Mutating a minibinder against a MaoC-like protein

Our target was a MaoC-like domain-containing protein, with this sequence: MTHSSTTISHPKDLLTMVGDDLGTSPWVEVGQDRINLFADATGDHQWIHVDVERAKQGPFGGPIAHGYLTLSLLIPLWSQILVFEELGMAVNYGLNKVRFPAPVPAGSRVRVTASLAGAEEVAGGGVQATIDAVMELEGAPKPVCIAQMVHRYYKD

We started from this 65-residue minibinder: LNKYQVMEAMAQFMRQKYGPDFGIDPEDELTKSPKDYVLGNYMSIFQDEELYQEFMAHLKEFAKQ

Predicted starting complex, target first:
């Protein structure tokens, strides 16, 4: 269960790293308590996520996480993959493409592997990174989230 | 049934109901073939009670094969 990370000293280092594997995060558990908090925060109380007894009778044998909950976990997991030696400003600029290929059963663990799909200089001395993120489910052959993240990094 | 067999049943059900190309996009690497299931394309099954009950009946028949 190997966590791996990439450490860089300057956002511009990314310009020479396009195509690189950046690393893999630790596992995180997606428990029912987290799913219920997400449901409350978003108002998405669809029964397949929060009605434990009904979901046990459903096709997956129990509740599954919201796709957007798994997407939201990308940020804390990503922060453990690309590490800057010095403090810079990081901006969660957006996403290009997101897919949810397979369910995340309540109580299972997920992690992210990321690679650098693109990097370009932007105004203000920043670098925009395009990151391919694949979220896997422990013990499963198919990803549970595939996303391309767009982040901007500034040295100062 | 495991969760991947469930997804196969979801795809089969929706294709029977809405057409053989449902959930398939030849320009999307994740869904360009009939064997490439993306759960998100089928989550509408849980939003409509009648559709859900029809799917569960389909799933029971699927499980007998």

The structures and binding effects you will meet here are a model's best guesses, and none was measured.

The first trial, D28T, was predicted to be harmful. Asp28, in a binder loop, had formed salt bridges with the target's Lys97 and Arg99. Threonine only grazed Arg99, and the lost charge pairing probably explained the drop.

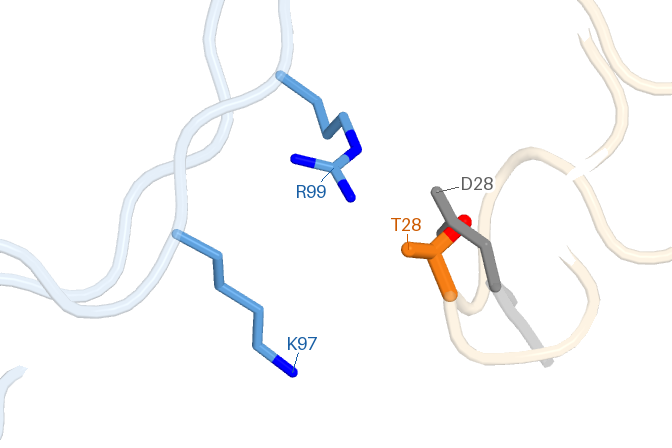
D28T beside target Lys97 and Arg99, with the old side chain gray, the new one orange and target residues blue, as in every close-up. These views use one predicted model apiece and draw its polar contacts as dashes; a bond that most other predictions lack is treated as absent in the text.

Next came Y4R+V6F+M43Q, expected to be a much weaker binder. In the binder's first helix, Tyr4 had rested against target Pro141 and Lys142, and Val6 against Pro59 and Phe60. Its second-helix Met43 had touched target Ile64. The variant could not be placed reliably, and we could not single out a culprit.

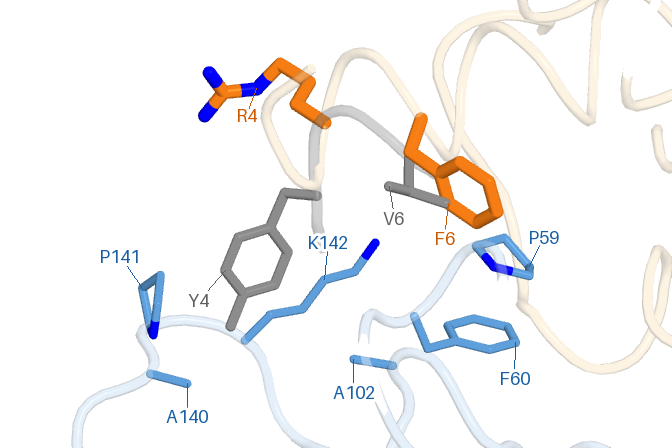
V6F and Y4R near target Pro59, Phe60, Pro141 and Lys142.

Y52W was predicted to be very harmful. Tyr52, in the binder's third helix, had nestled against the target's Trp47 and Pro59. Tryptophan may have been too bulky there, but without a dependable model of the complex, that remained a guess.

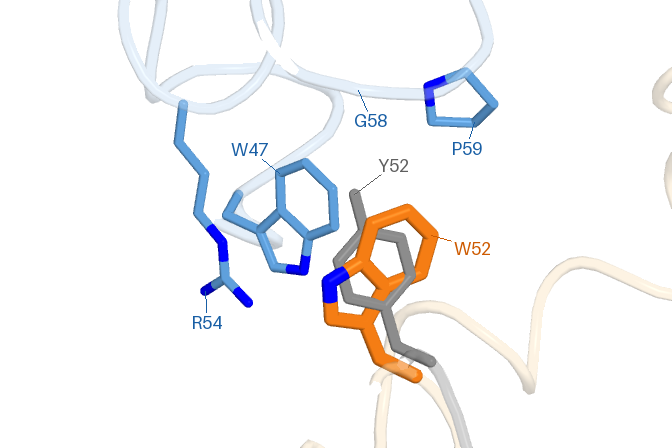
Y52W beside target Trp47 and Pro59.

With D28N+M43A+F55A, we could expect a far weaker binder. These mutations removed the charge facing target Lys97 and Arg99 and trimmed the greasy side chains against target Ile64 and Pro59. The binding position became uncertain, and any of the three could have contributed.

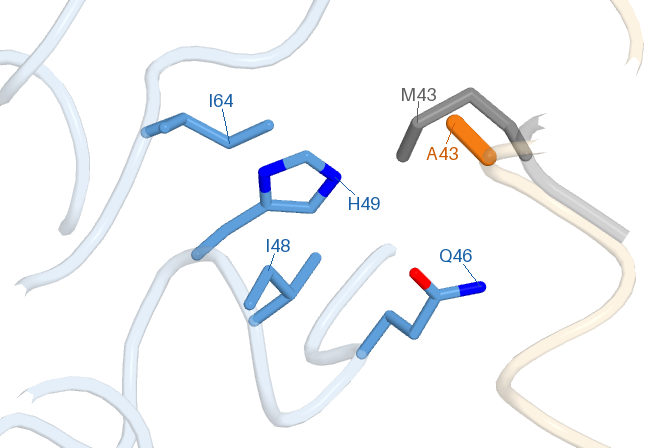
M43A, with the variant overlaid on the earlier design's pose, near target Gln46, Ile48, His49 and Ile64.

V38N was predicted to be helpful. The binder's loop valine had leaned on target Pro101. Asparagine instead lay against Arg99 and hydrogen-bonded to the backbone of Phe100, so a small polar group seemed to suit this strand edge. Nearby, binder Leu39 gained contact with Phe100, although Tyr37 and Leu39 gave up backbone bonds to target Lys142 and Pro101, respectively. This became the running best.

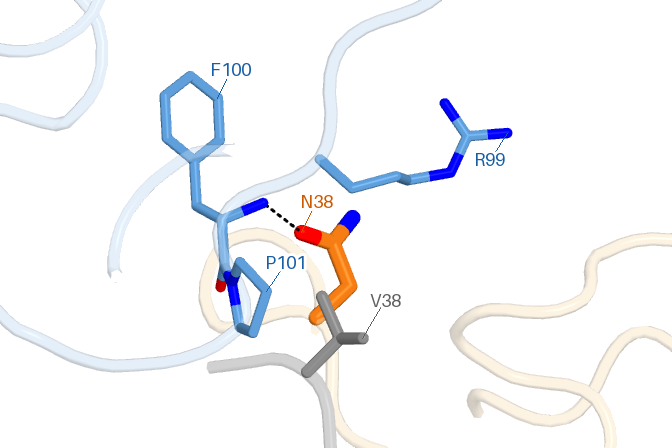
V38N among target Arg99, Phe100 and Pro101.

On that background, K3P+L30F+K35T was predicted to be harmless, with no real gain. Binder Lys3 had touched target Phe60, Pro103 and Leu137, whereas proline met Pro103 and Pro105. In the binder's loop, Phe30 kept leucine's contacts with target Arg99 and Ile146 and added Lys97, while position 35 still just brushed Lys142. The running best stayed.

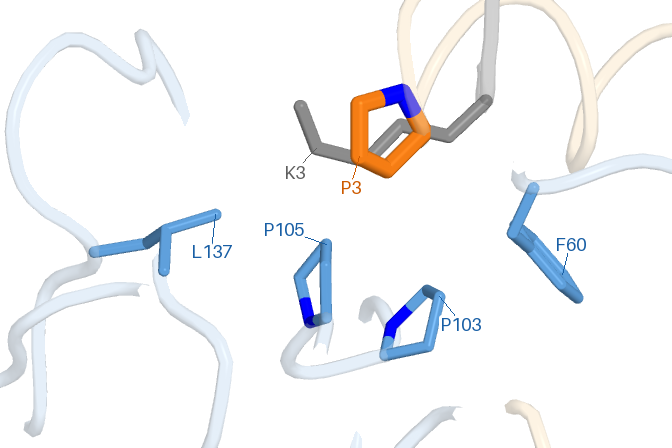
K3P near target Phe60, Pro103, Pro105 and Leu137.

K3V also left the expected binding about level. Valine let go of target Phe60, kept Pro103 and Leu137, and added Ala102 and Pro105. Binder Tyr4 traded target Pro141 for Pro101, Ala102 and a hydrogen bond to the Pro143 backbone. Position 3 apparently did not need its charge, but valine was not kept.

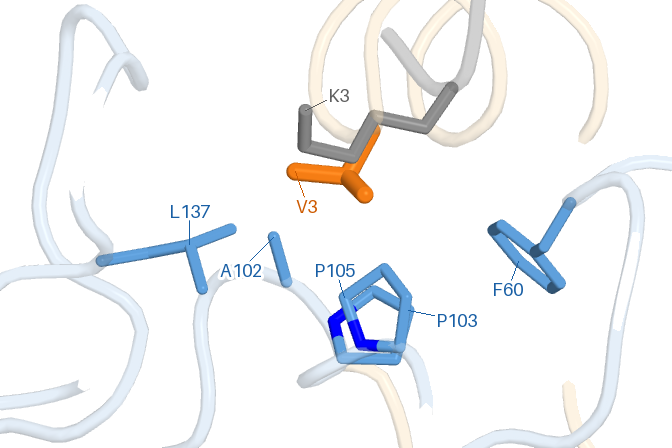
K3V near target Ala102, Pro103, Pro105 and Leu137.

F46L gave what was expected to be a weaker binder. Phe46, in the binder's second helix, had spanned target Trp47, Ile48, Pro59 and Phe60, with a backbone hydrogen bond to Trp47. Leucine kept that bond but fell short of Pro59 and Phe60. Binder Met10 picked up Phe60, while Leu39 lost Phe100. In this design, the smaller side chain seemed to leave the patch underfilled.

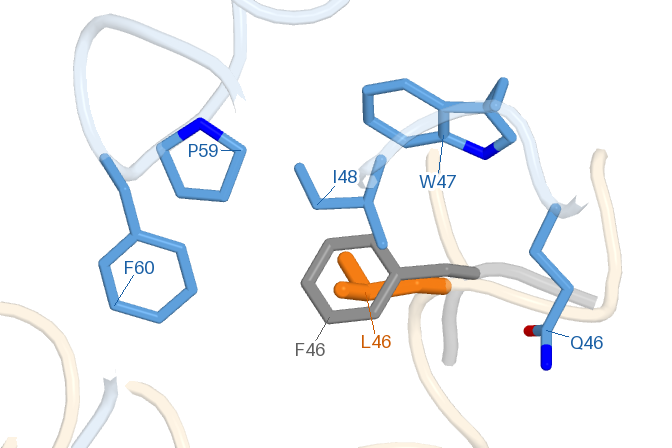
F46L facing target Trp47, Ile48, Pro59 and Phe60.

The prediction for N38Y+F46M+Q47N was that it would be very harmful. Tyr38 lost asparagine's bond to the target's Phe100 backbone and only skimmed Pro101. Met46 held target Trp47 and Pro59 but not Ile48 or Phe60, and position 47 stayed at the fringe of Gln46. Either of the first two losses could have mattered.

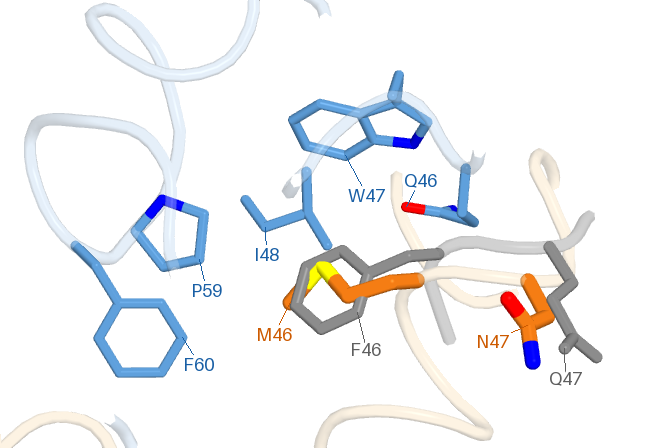
F46M and Q47N near target Gln46, Trp47, Ile48, Pro59 and Phe60.

Y37W was predicted to be harmful. The loop tyrosine had made only glancing contact with target Phe100 and Pro101, while tryptophan settled against Lys142. Binder Lys35 gained a backbone bond to Lys142 too, and Met10 reached target Phe60. The contacts did not explain the decline.

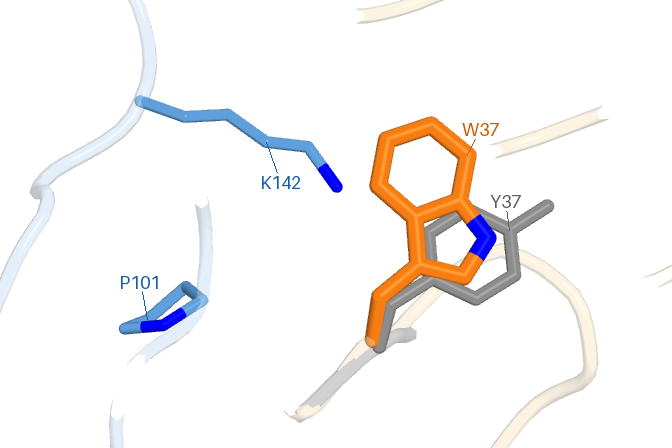
Y37W near target Pro101 and Lys142.

For Y4E+Q5E+E29G, the expectation was a much weaker binder. Glu4 kept tyrosine's contact with target Pro141 but lost Lys142, and neighbouring Lys3 came away from target Phe60 and Pro103. Binder positions 5 and 29 had no lasting contact before or after. Losing the ring may have loosened the first helix, though glycine could also have unsettled the loop.

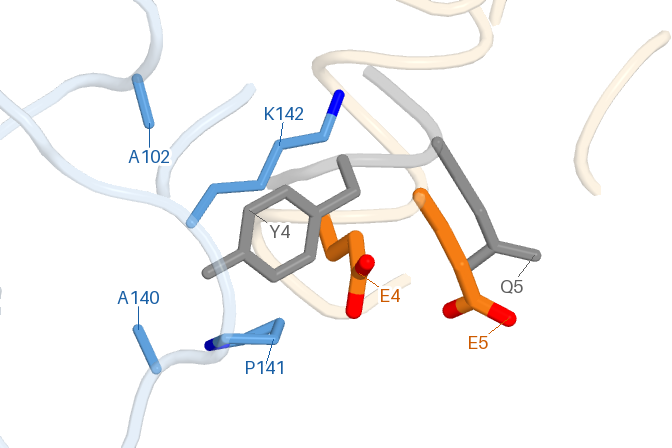
Y4E and Q5E near target Ala102, Pro141 and Lys142.

K3P+L30F+L59F was predicted to be helpful. Pro3 left target Phe60 and lay against Pro103, Pro105 and Leu137, and Phe30 again added Lys97. In the third helix, binder Phe59 took over leucine's contact with target Pro59, and aromatic rings often stack well on proline. Elsewhere, binder Glu29 gained a salt bridge to Lys97 and Met56 reached Gly58, while Asn38 left Arg99. No single mutation could claim the gain, and all three entered the running best.

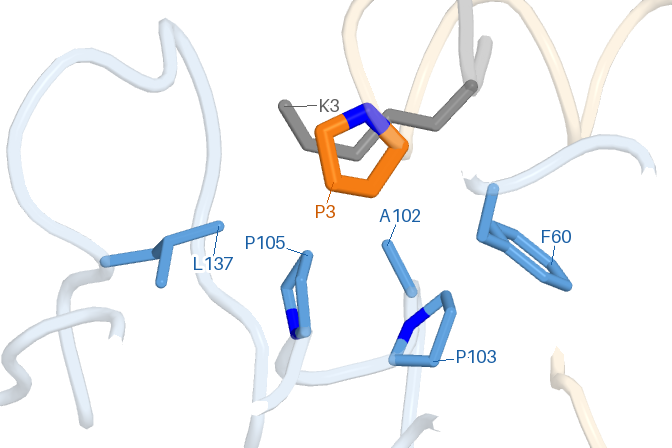
K3P among target Phe60, Pro103, Pro105 and Leu137.

Then F46L returned, and in this setting it was predicted to be harmless. Leucine again lost target Pro59 and Phe60, with binder Met10 reaching Phe60. Binder Lys35 gained a backbone bond to Lys142, while Asn38 and Leu39 each lost an interaction with Phe100. Perhaps the newer mutations cushioned the loss, so the ring's value seemed to depend on its surroundings. Phe46 stayed.

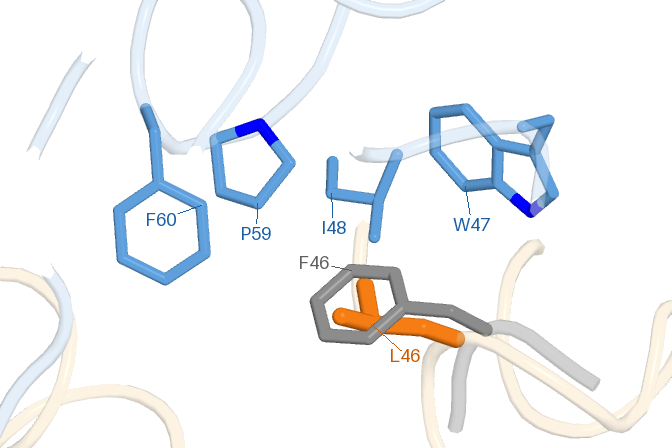
F46L beside target Trp47, Ile48, Pro59 and Phe60.

K35T alone made no real difference to the predicted binding and was left behind. Both side chains sat at the very edge of target Lys142. Since K35T had accompanied K3P+L30F in the earlier neutral trial, this hinted that L59F mattered to the later gain, though it was never tried alone.

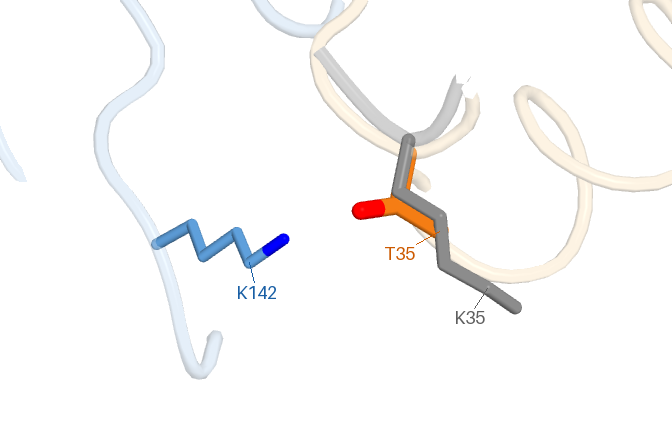
K35T near target Lys142.

E29D+K32G+M43A was expected to make a far weaker binder. The shorter Asp29 lost the salt bridge to target Lys97, and Ala43 lost methionine's faint contacts with Gln46, Ile48 and His49. Position 32 never engaged the target, but glycine may have loosened the binder's loop, where Asn38 lost its bond to Phe100. Some new contacts appeared elsewhere, and we could not apportion the damage.

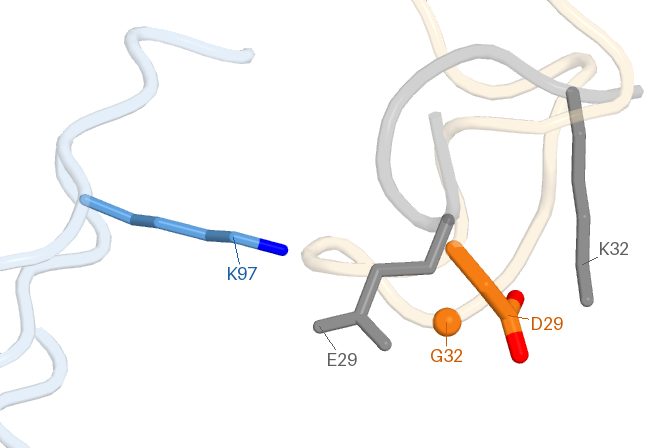
E29D and K32G near target Lys97.

L39V+M43R+Y52G was predicted to be severely harmful. Val39, in the second helix, kept the backbone pairing with target Phe100 but exchanged leucine's contacts with Phe100 and Pro103 for Ala102. Arg43 found no stable partner, Gly52 gave up target Trp47, and binder Glu49 lost its salt bridge to Arg54. Reduced hydrophobic contact and a destabilized helix were both plausible causes.

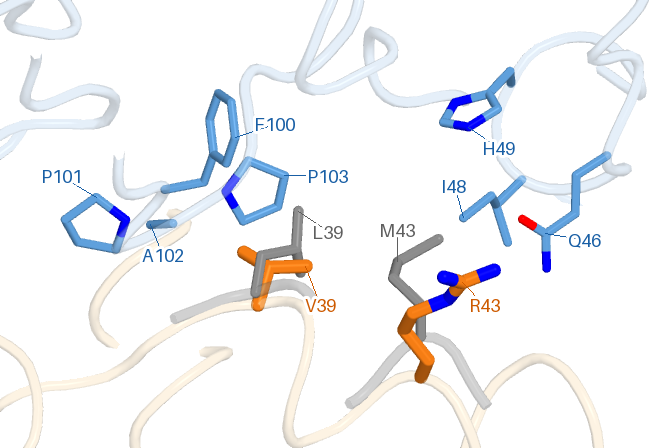
L39V and M43R near target Gln46, Ile48, His49, Phe100, Ala102 and Pro103.

With L39F, the design was expected to be a stronger binder. Phenylalanine kept the backbone pairing with target Phe100 and the contact with Pro103, and its ring reached Phe60 and Ile64 in place of leucine's side-chain contact with Phe100. Filling that hydrophobic space apparently outweighed binder Pro3 leaving Pro103 and Asn38 losing its hydrogen bond. This became the running best.

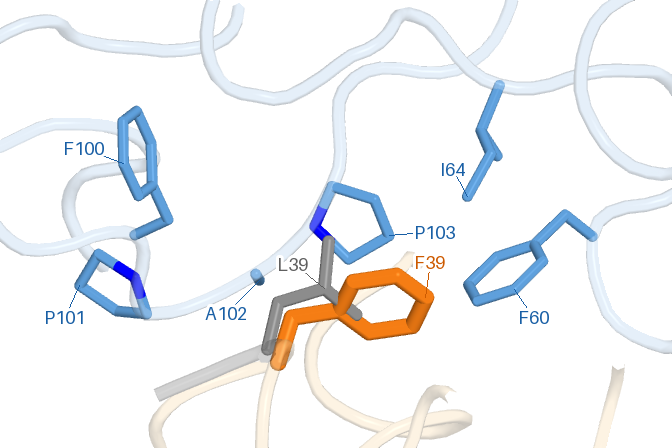
L39F among target Phe60, Ile64, Phe100 and Pro103.

E29I was predicted to be harmful. Glutamate had paired with target Lys97, whereas isoleucine lay against Lys97 and Arg99 without offsetting their charge. Even with binder Phe30 gaining target Pro101, nonpolar contact seemed a poor substitute for the salt bridge.

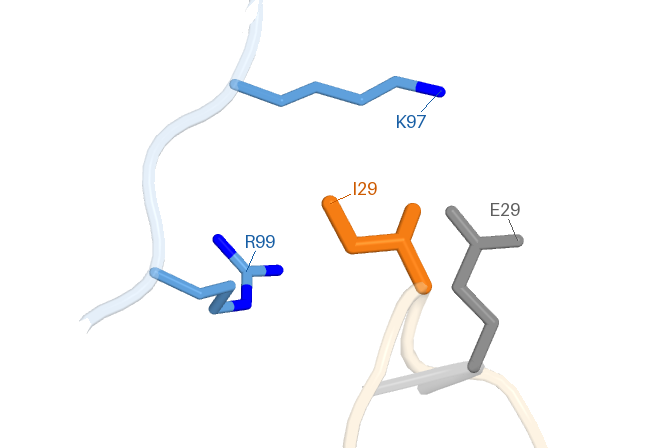
E29I beside target Lys97 and Arg99.

E49D was predicted to be harmless, though no improvement. In the binder's third helix, aspartate preserved glutamate's salt bridge to target Arg54, suggesting that charge mattered more than length here. Glu49 stayed.

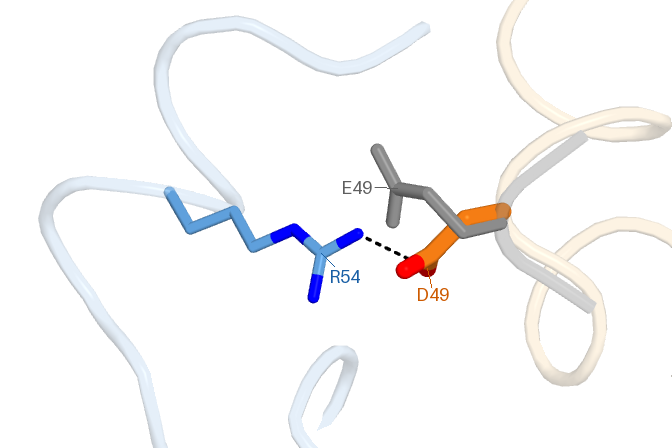
E49D facing target Arg54.

That left us with the overall best, carrying K3P+L30F+V38N+L39F+L59F. It had a confidently modelled interface and was expected to be a much stronger binder than the start.

Here is its sequence: LNPYQVMEAMAQFMRQKYGPDFGIDPEDEFTKSPKDYNFGNYMSIFQDEELYQEFMAHFKEFAKQ

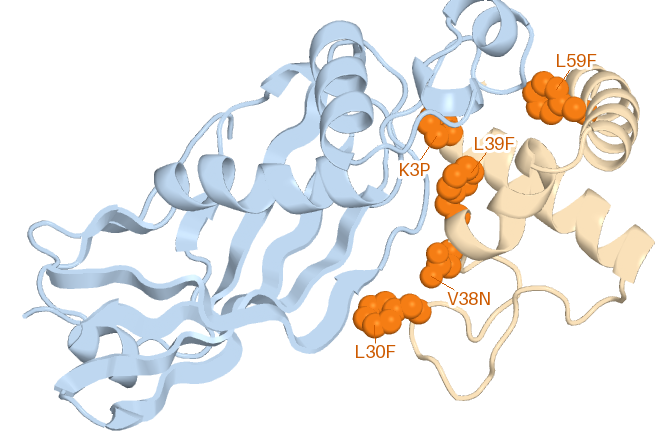
The whole final complex, with the target pale blue, the binder pale orange and side chains that differ from the start as orange spheres.

So what did this target want? The predictions favored hydrophobic coverage of its Trp47, Ile48, Pro59, Phe60 and Ile64. The clearest case was phenylalanine at binder position 39, which filled that region while pairing its backbone with target Phe100. Binder Phe46, Tyr52, Phe55 and Phe59 supplied further rings, though leucine could replace Phe46 in one background. From the first helix, Val6 met the same patch, while Pro3, Tyr4 and Met7 covered the proline-rich target surface around Pro103, Pro105 and Pro141.

They also favored acids opposite the target's basic residues: binder Asp28 at Arg99, Glu29 at Lys97, and either acid at position 49 for Arg54. Asparagine was preferred to valine at binder position 38, although its hydrogen bond did not persist, and positions 3 and 35 tolerated change.

The predictions argued against removing the charge at binder position 28 or 29, and against tryptophan at 37 or 52. Replacing Tyr4 or Met43 also fared badly, but only ever alongside other mutations, so those warnings were less certain.